# Substitutions in a minibinder directed at a 3'-5' exoribonuclease

The target was a 3'-5' exoribonuclease from Pseudomonadota.

Target sequence: MINHRPRAPFKPRYFVDTEFTSFDDCQLISVAIVGEDGREFYGERSDFECALCSDFVCETVLPQLGQFPGRAMPFEALRHELRAWLAQVPTKPKPVLCFDYVGDLHLVEHLIGGPLPKGWKTENVYTRLDNQRLAAYFAEHGHEHHALHDARANCRAFI

Starting minibinder sequence: MDIEEEKKKDLFSFMALASAYHEYLENGGELPEIFDKFSEEELELLEEEFKENRRKFNKSLGLE

The two are predicted to dock like this:
């Protein structure tokens, strides 16, 4: 039997996903956070160096940018917006930032210029994402390799 | 498993898998079943690839 735990009235989870130029010369392209409580953040860094993008990123990530009016902004503006958004998330009960790749956490920390705000916890949830639910999300919605859709998919797939 | 072939197919998915294995190594507990298909040598290579890519990744961000 697949194990269904109640989703956390005790520790609400917030699923982060990022897109970035490449592993070797990493610059953030976009970031999303999708909470079990329905809160969402999405932003695109407009001033990344396009020349640093891998072929994969050029083919799969860049064509999906620009779909949300007003959400592309320079790095410092994106930093300010994410800091403000994180500050509005209730810390009682303590929120948990969930990622399926530790680089997502590192990119968030770099973007906000320090550790997550006091009261936040982290969790690598890679082994807790149901592959059938992930596939169902993308079959219905498309947009794999878009940070907001990937974060939403992870939230739906979490078990 | 051919590590280079897996990296060639989808580098992000490969690094996410490697990140999960590193998390197991840091926290202990029961080995997640997804890793049962790997030999000890393959798991060592997976961790080596993760550490090298993490080093480059974090250096580019100024976190190291």
């Amino acid at each position: 039997m697949i194990n269904h735990r109640p989703r956390a009235p005790f520790k609400p989870r917030y699923f982060v996903d990022t897109e970035f130029t490449s592993f070797d010369d990493c610059q953030l392209i976009s970031v999303a956070i999708v909470g079990e409580d329905g809160r969402e953040f999405y932003g695109e860094r407009s001033d990344f160096e396009c020349a640093l993008c891998s072929d994969f990123v050029c083919e799969t990530v860049l064509p999906q940018l620009g779909q949300f009016p007003g959400r592309a902004m320079p790095f410092e503006a994106l930093r300010h917006e994410l800091r403000a958004w994180l500050a509005q998330v209730p810390t009682k009960p303590k929120p948990v930032l969930c990622f399926d790749y530790v680089g997502d956490l590192h990119l968030v920390e770099h973007l906000i210029g320090g550790p997550l705000p006091k009261g936040w916890k982290t969790e690598n949830v890679y082994t807790r994402l149901d592959n059938q639910r992930l596939a169902a999300y993308f079959a219905e919605h498309g947009h794999e390799h878009h940070a907001l859709h990937d974060a939403r998919a992870n939230c739906r797939a979490f078990i | 498993m051919d590590i280079e072939e897996e990296k060639k197919k989808d580098l992000f998915s490969f690094m996410a898998l490697a990140s999960a294995y590193h998390e197991y190594l840091e926290n202990g507990g029961e080995l997640p079943e997804i890793f049962d298909k790997f030999s000890e040598e393959e798991l060592e290579l997976l961790e080596e690839e993760f550490k090298e890519n993490r080093r480059k990744f974090n250096k580019s961000l100024g976190l190291e």

All structures and effects on binding described here were computed, and none was measured.

1. The first candidate combined Leu17Asn and Asn53Phe in the binder and was strongly disfavored by the calculation. In the starting design, Leu17 in helix 2 lay against target Tyr126, while Asn53 in helix 3 only grazed target Phe23 and Asp24. The candidate could not be placed reliably on the target, so its contacts were unknown. A polar residue beside the tyrosine ring or added bulk at position 53 could have been responsible. The starting design remained the parent.

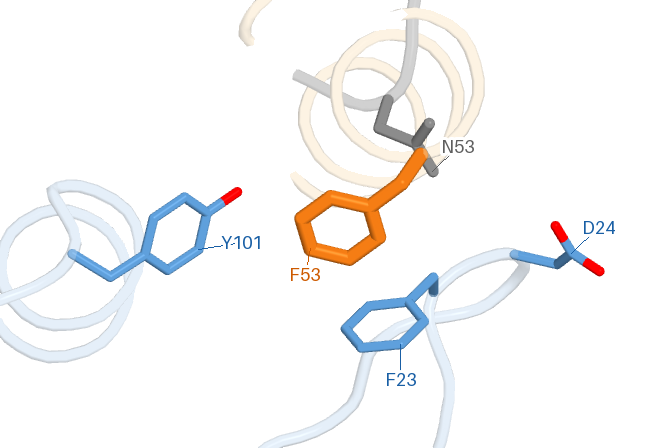
Binder substitution Asn53Phe near target Phe23, Asp24 and Tyr101, with the old side chain in gray, the new one in orange and target residues in blue. Each close-up shows one of several predicted models, with close polar atoms joined by dashes; the text goes by what most predictions agree on, which may be fewer bonds.

2. Ser13Glu together with Asn58Thr increased predicted affinity. Binder Ser13 in helix 2 had no consistent partner, whereas the longer glutamate reached target Tyr126, resting against it and forming a hydrogen bond. In helix 3, Thr58 exchanged the asparagine's hydrogen bond to target His106 for a packing contact. Elsewhere, binder Ser19 gained a hydrogen bond to target Asn124, Phe57 met target His106, and Ser60 lost its packing against target Cys26. The gain could not be assigned to either substitution alone, and both were carried forward in the new parent.

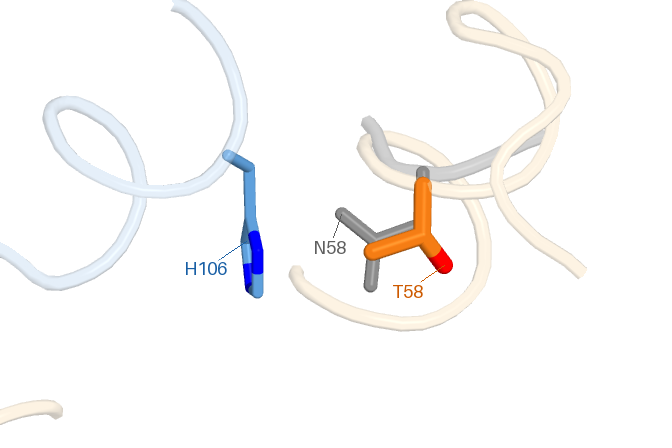
Binder substitution Asn58Thr beside target His106.

3. Phe57Tyr was predicted to be severely damaging. The parent's Phe57, in helix 3, occupied a largely hydrophobic pocket formed by target Phe20, Phe23, Cys26, Tyr101, Gly103, His106 and Leu107. Tyrosine kept only the contacts with Gly103 and His106. Binder Asn53 also lost its contact with target Phe23 and its hydrogen bond to target Tyr101, and Thr58 parted from target His106. The pocket probably could not accommodate the added hydroxyl, which needs both room and a polar partner. The parent was kept.

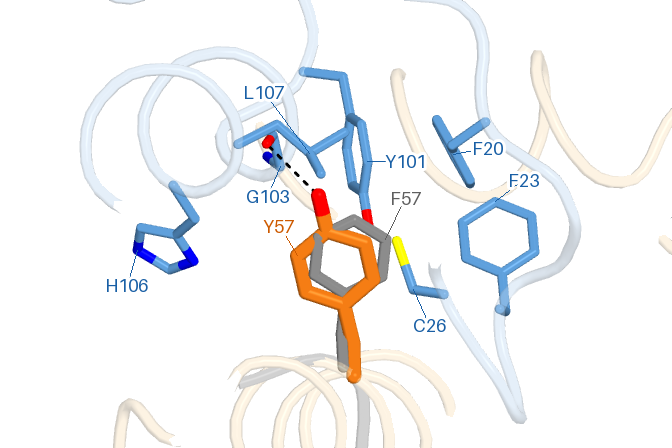
Binder substitution Phe57Tyr among target Phe20, Phe23, Cys26, Tyr101, Gly103, His106 and Leu107.

4. With Ala16Gln and Ser19Ala, both in helix 2, predicted affinity decreased sharply. In the parent, Ala16 touched target Tyr126, while Ser19 lay against target Tyr101 and formed hydrogen bonds with target Asn124 and the Val102 backbone. No dependable binding geometry emerged for the candidate, and it was dropped. Alanine lacks the hydroxyl for such side-chain bonds, which offered a plausible cause, although the larger, polar glutamine at position 16 could also have contributed.

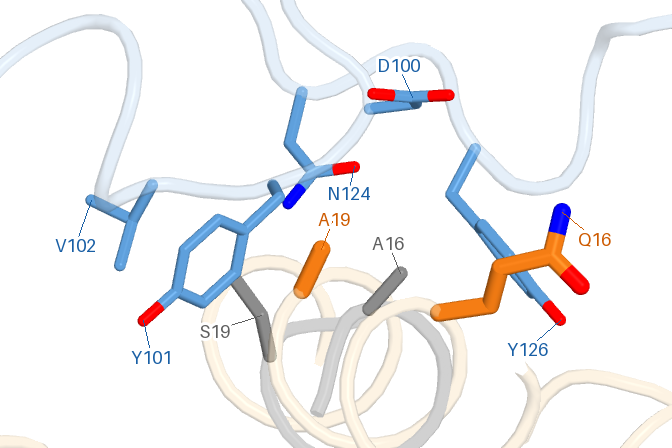
Binder substitutions Ser19Ala and Ala16Gln, overlaid on the parent's pose, with target Asp100, Tyr101, Val102, Asn124 and Tyr126.

5. Arg54Phe left predicted affinity essentially unchanged. Binder Arg54 in helix 3 had only brushed target His106, whereas the phenyl ring lay against target Tyr101, Val102 and His106. Binder Lys56 and Ser60 gained contacts with target Asp24 and Cys26, respectively, and Phe57 formed a main-chain hydrogen bond with the backbone of target Phe23. However, binder Asn53 lost its interactions with target Phe23 and Tyr101, and Phe57 no longer met target His106. The gains and losses may have offset each other, and Arg54 was retained.

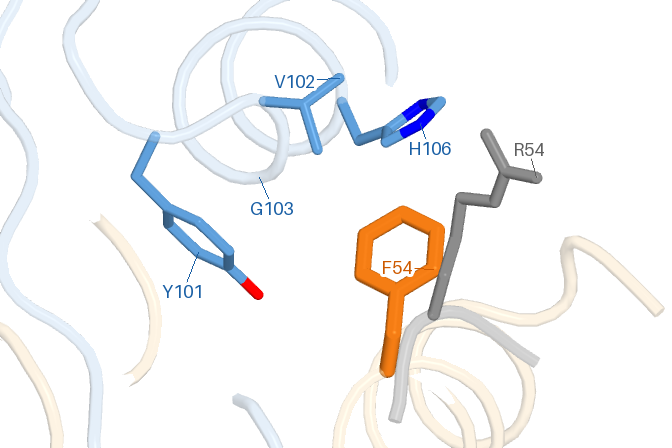
Binder substitution Arg54Phe with target Tyr101, Val102, Gly103 and His106.

6. Pairing Leu17Met with Arg54Phe was expected to hurt greatly. The parent's Leu17 rested on target Tyr126 and its Arg54 lay just within reach of target His106, but the candidate gave no trustworthy complex for comparison. Because Arg54Phe alone had been tolerated, the loss pointed either to the methionine or to the combination, and the contacts could not distinguish the two. The parent was unchanged.

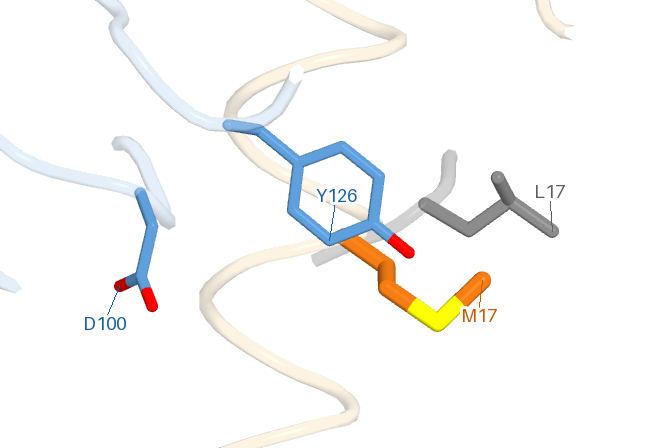
Binder substitution Leu17Met, overlaid on the parent's pose, near target Asp100 and Tyr126.

7. The calculation strongly disfavored Leu61Tyr. Near the end of helix 3, binder Leu61 sat among target Cys26, His106, Leu107 and His110. Tyrosine lost the His106 contact, kept the others and added hydrogen bonds to the backbone of target Cys26 and Leu28. The new bonds evidently did not compensate, perhaps because a long, rigid ring fitted this site less well than a compact aliphatic group. Leu61 was retained.

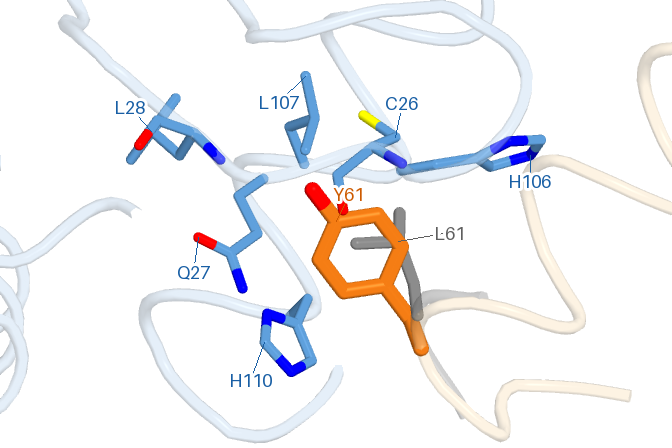
Binder substitution Leu61Tyr with target Cys26, Gln27, Leu28, His106, Leu107 and His110.

8. Ser19Val combined with Pro32Ala caused a large decrease in predicted affinity. In the parent, Ser19 was hydrogen-bonded to target Val102 and Asn124, and the loop residue Pro32 leaned on target Thr127. The candidate's position on the target was too uncertain to interpret, and it was set aside. As in candidate 4, a large loss accompanied removal of the Ser19 hydroxyl. Neither candidate isolated that change, however, and replacing proline might also have loosened the loop.

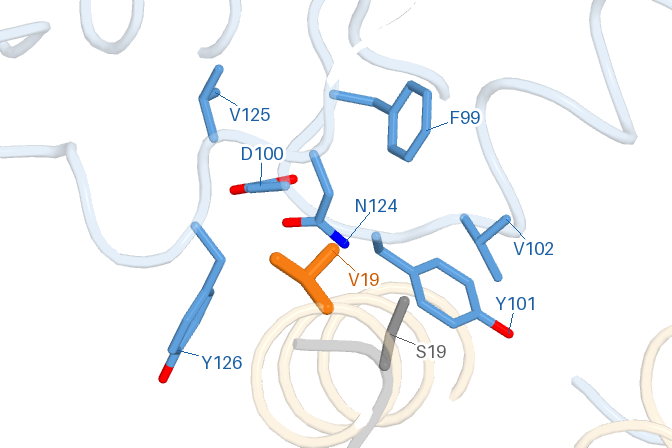
Binder substitution Ser19Val, overlaid on the parent's pose, with target residues including Tyr101, Val102, Asn124 and Tyr126.

9. The candidate carrying Met15Ile and Phe57Trp was heavily disfavored by the calculation. Binder Ile15 in helix 2 touched target Phe23 and Tyr101 as methionine had, and Trp57 met the same pocket residues as phenylalanine. The contacts that disappeared were those of binder Asn53 with target Phe23 and binder Thr58 with target His106. These modest changes did not readily explain so large a loss. The bulky indole may have strained the pocket, or the β-branched isoleucine may have suited the helix poorly. Neither was kept.

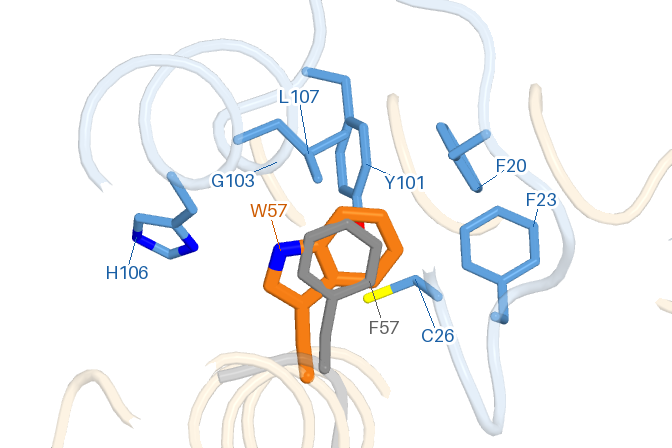
Binder substitution Phe57Trp among target Phe20, Phe23, Cys26, Tyr101, Gly103, His106 and Leu107.

10. Ala16Leu was predicted to be tolerated, without clear benefit. Leucine preserved the contact with target Tyr126 and extended to target Asp100 and Tyr101, while binder Asn53 lost touch with target Phe23. Position 16 thus appeared to have room for a larger side chain, although placing nonpolar atoms beside a charged aspartate may have offered little. The parent kept Ala16.

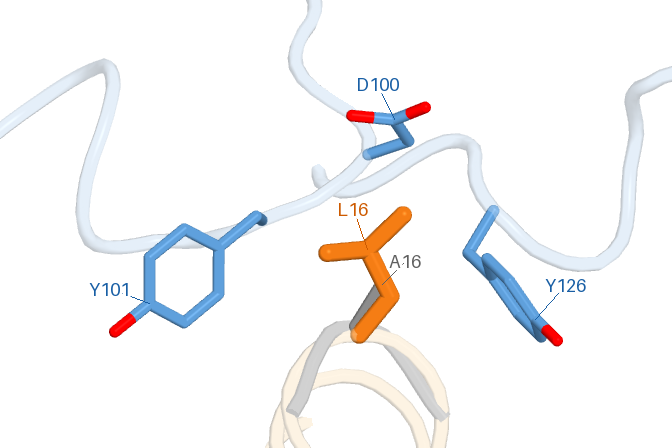
Binder substitution Ala16Leu beside target Asp100, Tyr101 and Tyr126.

11. Glu13Gln made no appreciable difference to predicted affinity. The binder's glutamate had lain against target Tyr126 and hydrogen-bonded to it, whereas the neutral glutamine made only glancing contact. This suggested that neither the charge nor that bond was essential, and it cautioned against attributing the gain in candidate 2 to them. Glu13 stayed in the parent.

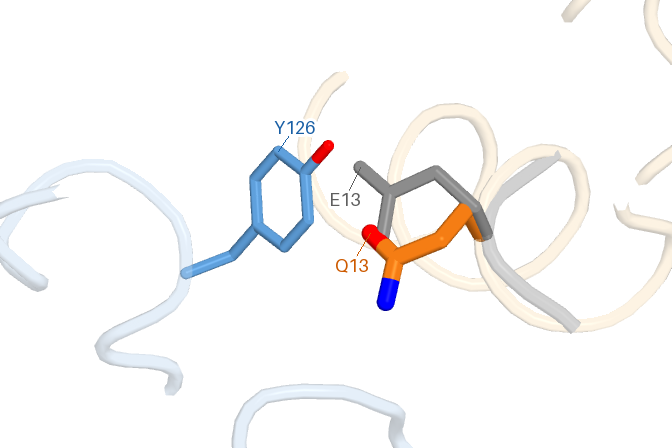
Binder substitution Glu13Gln beside target Tyr126.

12. Phe12Arg and Phe57Met were together predicted to be highly damaging. Binder Phe12 in helix 2 had rested against target Phe20 and Phe23. Arginine instead formed salt bridges with target Asp17, Asp100 and Asp150 and touched target His145. Binder Met57 remained in the pocket but no longer reached target Tyr101 or Leu107. Binder Glu13 and Met15 separated from target Tyr126 and Phe23, respectively, while Arg54 gained a contact with target Val102. The salt bridges apparently could not make up for the loss of both aromatic rings, although the share of each substitution was unknown. The parent was kept.

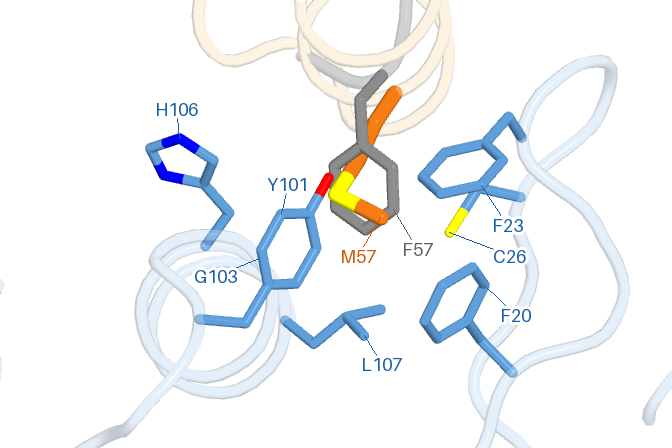
Binder substitution Phe57Met among target Phe20, Phe23, Cys26, Tyr101, Gly103, His106 and Leu107.

13. Ala16Leu with Leu61Met was expected to hurt. Binder Leu16 made the same contacts as in candidate 10. Met61 stayed against target His106, Leu107 and His110, and its backbone hydrogen-bonded to His110, but it lost target Cys26. Since Ala16Leu alone had been neutral, methionine was the likelier cause, possibly because its flexible, unbranched chain filled the site less snugly. An effect of the pairing was not excluded, and neither substitution was adopted.

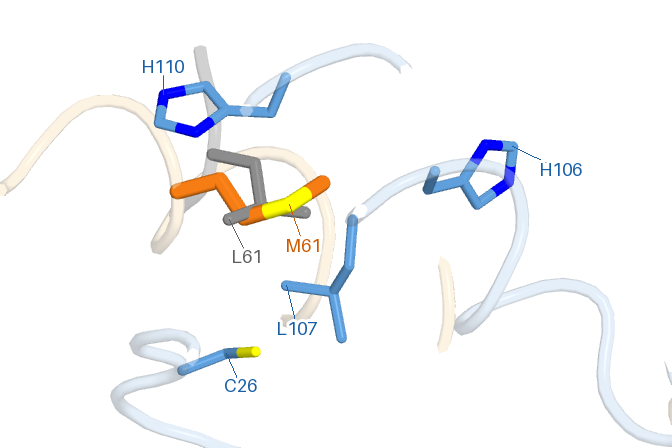
Binder substitution Leu61Met with target Cys26, His106, Leu107 and His110.

14. Arg54Leu was neutral in the calculation. Like arginine, leucine stayed at the margin of the interface, only skimming target Val102 and His106. Binder Ser60 regained its packing against target Cys26, while Phe57 lost contact with target His106. With arginine, phenylalanine and leucine performing alike in this parent, position 54 seemed to contribute little directly, and Arg54 was retained.

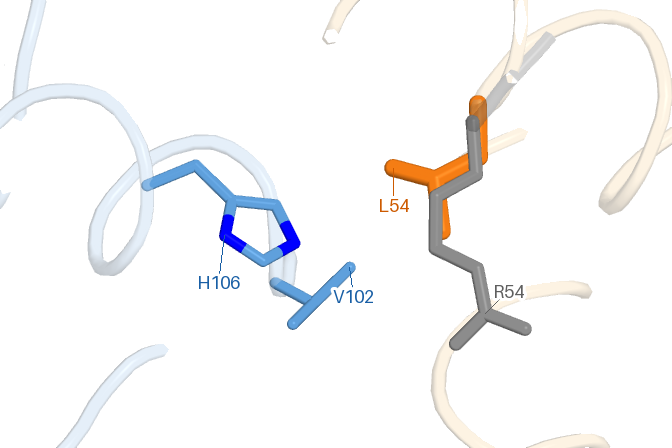
Binder substitution Arg54Leu near target Val102 and His106.

15. Leu17Met on its own was predicted to be advantageous. Methionine lay against target Tyr126 just as leucine had, so the contacts did not explain the gain, although a flexible, sulfur-containing chain may adapt well to an aromatic ring. The substitution was carried forward in the new parent. The large loss in candidate 6 now appeared to belong to the combination with Arg54Phe, since neither substitution was harmful alone.

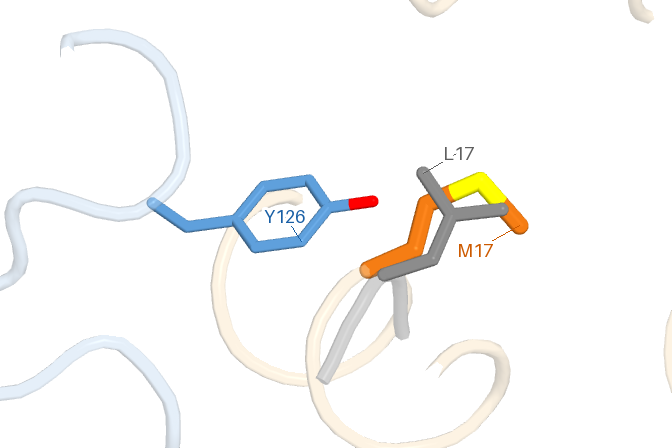
Binder substitution Leu17Met beside target Tyr126.

16. After Thr58Arg, predicted affinity stayed about level with that of the parent. Arginine kept the threonine's contact with target His106 and added a hydrogen bond to it. The cost of ordering and desolvating a long, charged side chain may have cancelled any benefit from that bond, and Thr58 was retained.

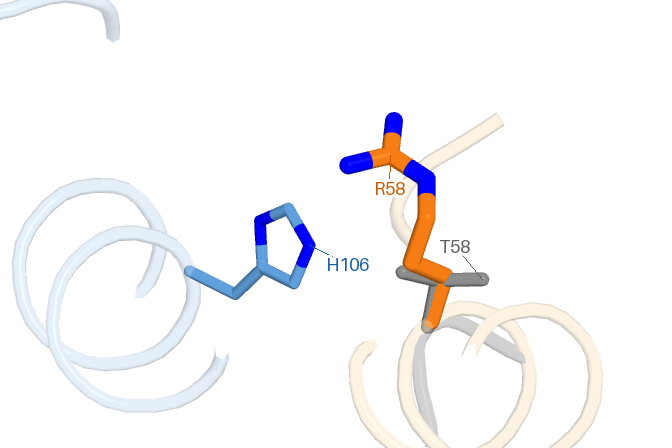
Binder substitution Thr58Arg beside target His106.

The best design overall was candidate 15, which carried Ser13Glu, Leu17Met and Asn58Thr. Its predicted affinity exceeded that of the starting design, and its interface was modelled with confidence.

Final minibinder sequence: MDIEEEKKKDLFEFMAMASAYHEYLENGGELPEIFDKFSEEELELLEEEFKENRRKFTKSLGLE

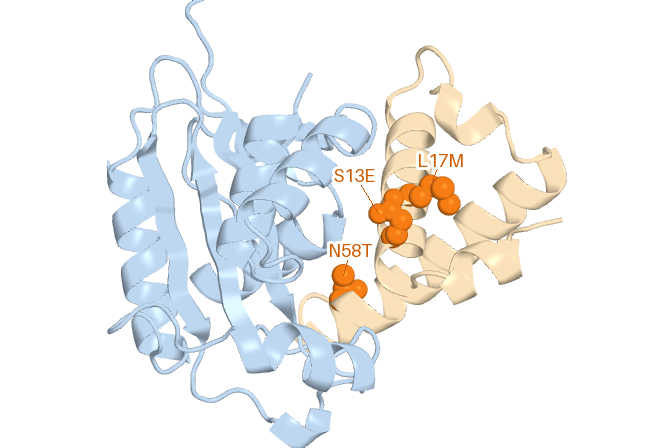
The whole final complex, with the target in pale blue, the binder in pale orange and the side chains that differ from the starting design as orange spheres.

Taken together, the predictions favored a binder anchored by closely fitting hydrophobic residues in helix 3. Position 57 called for phenylalanine in the pocket bounded by target Phe20, Phe23, Tyr101 and Leu107. Tyrosine there was strongly disfavored, as were the paired substitutions that included tryptophan or methionine. At position 61, leucine against target Cys26, His106, Leu107 and His110 was preferred to tyrosine and probably to methionine. In helix 2, the predictions favored methionine at position 17 against target Tyr126. On the weaker evidence of paired substitutions, they also supported keeping an aromatic Phe12 beside target Phe20 and Phe23, and a small, hydrogen-bonding Ser19 beside target Val102 and Asn124.

Binder positions 13, 16, 54 and 58 were more permissive, accepting glutamate or glutamine at 13, alanine or leucine at 16, arginine or a hydrophobic residue at 54, and threonine or arginine at 58. The predictions argued against giving up hydrophobic fit for extra hydrogen bonds or salt bridges, and against assuming that separately acceptable residues, such as Met17 and Phe54, could be combined in one binder.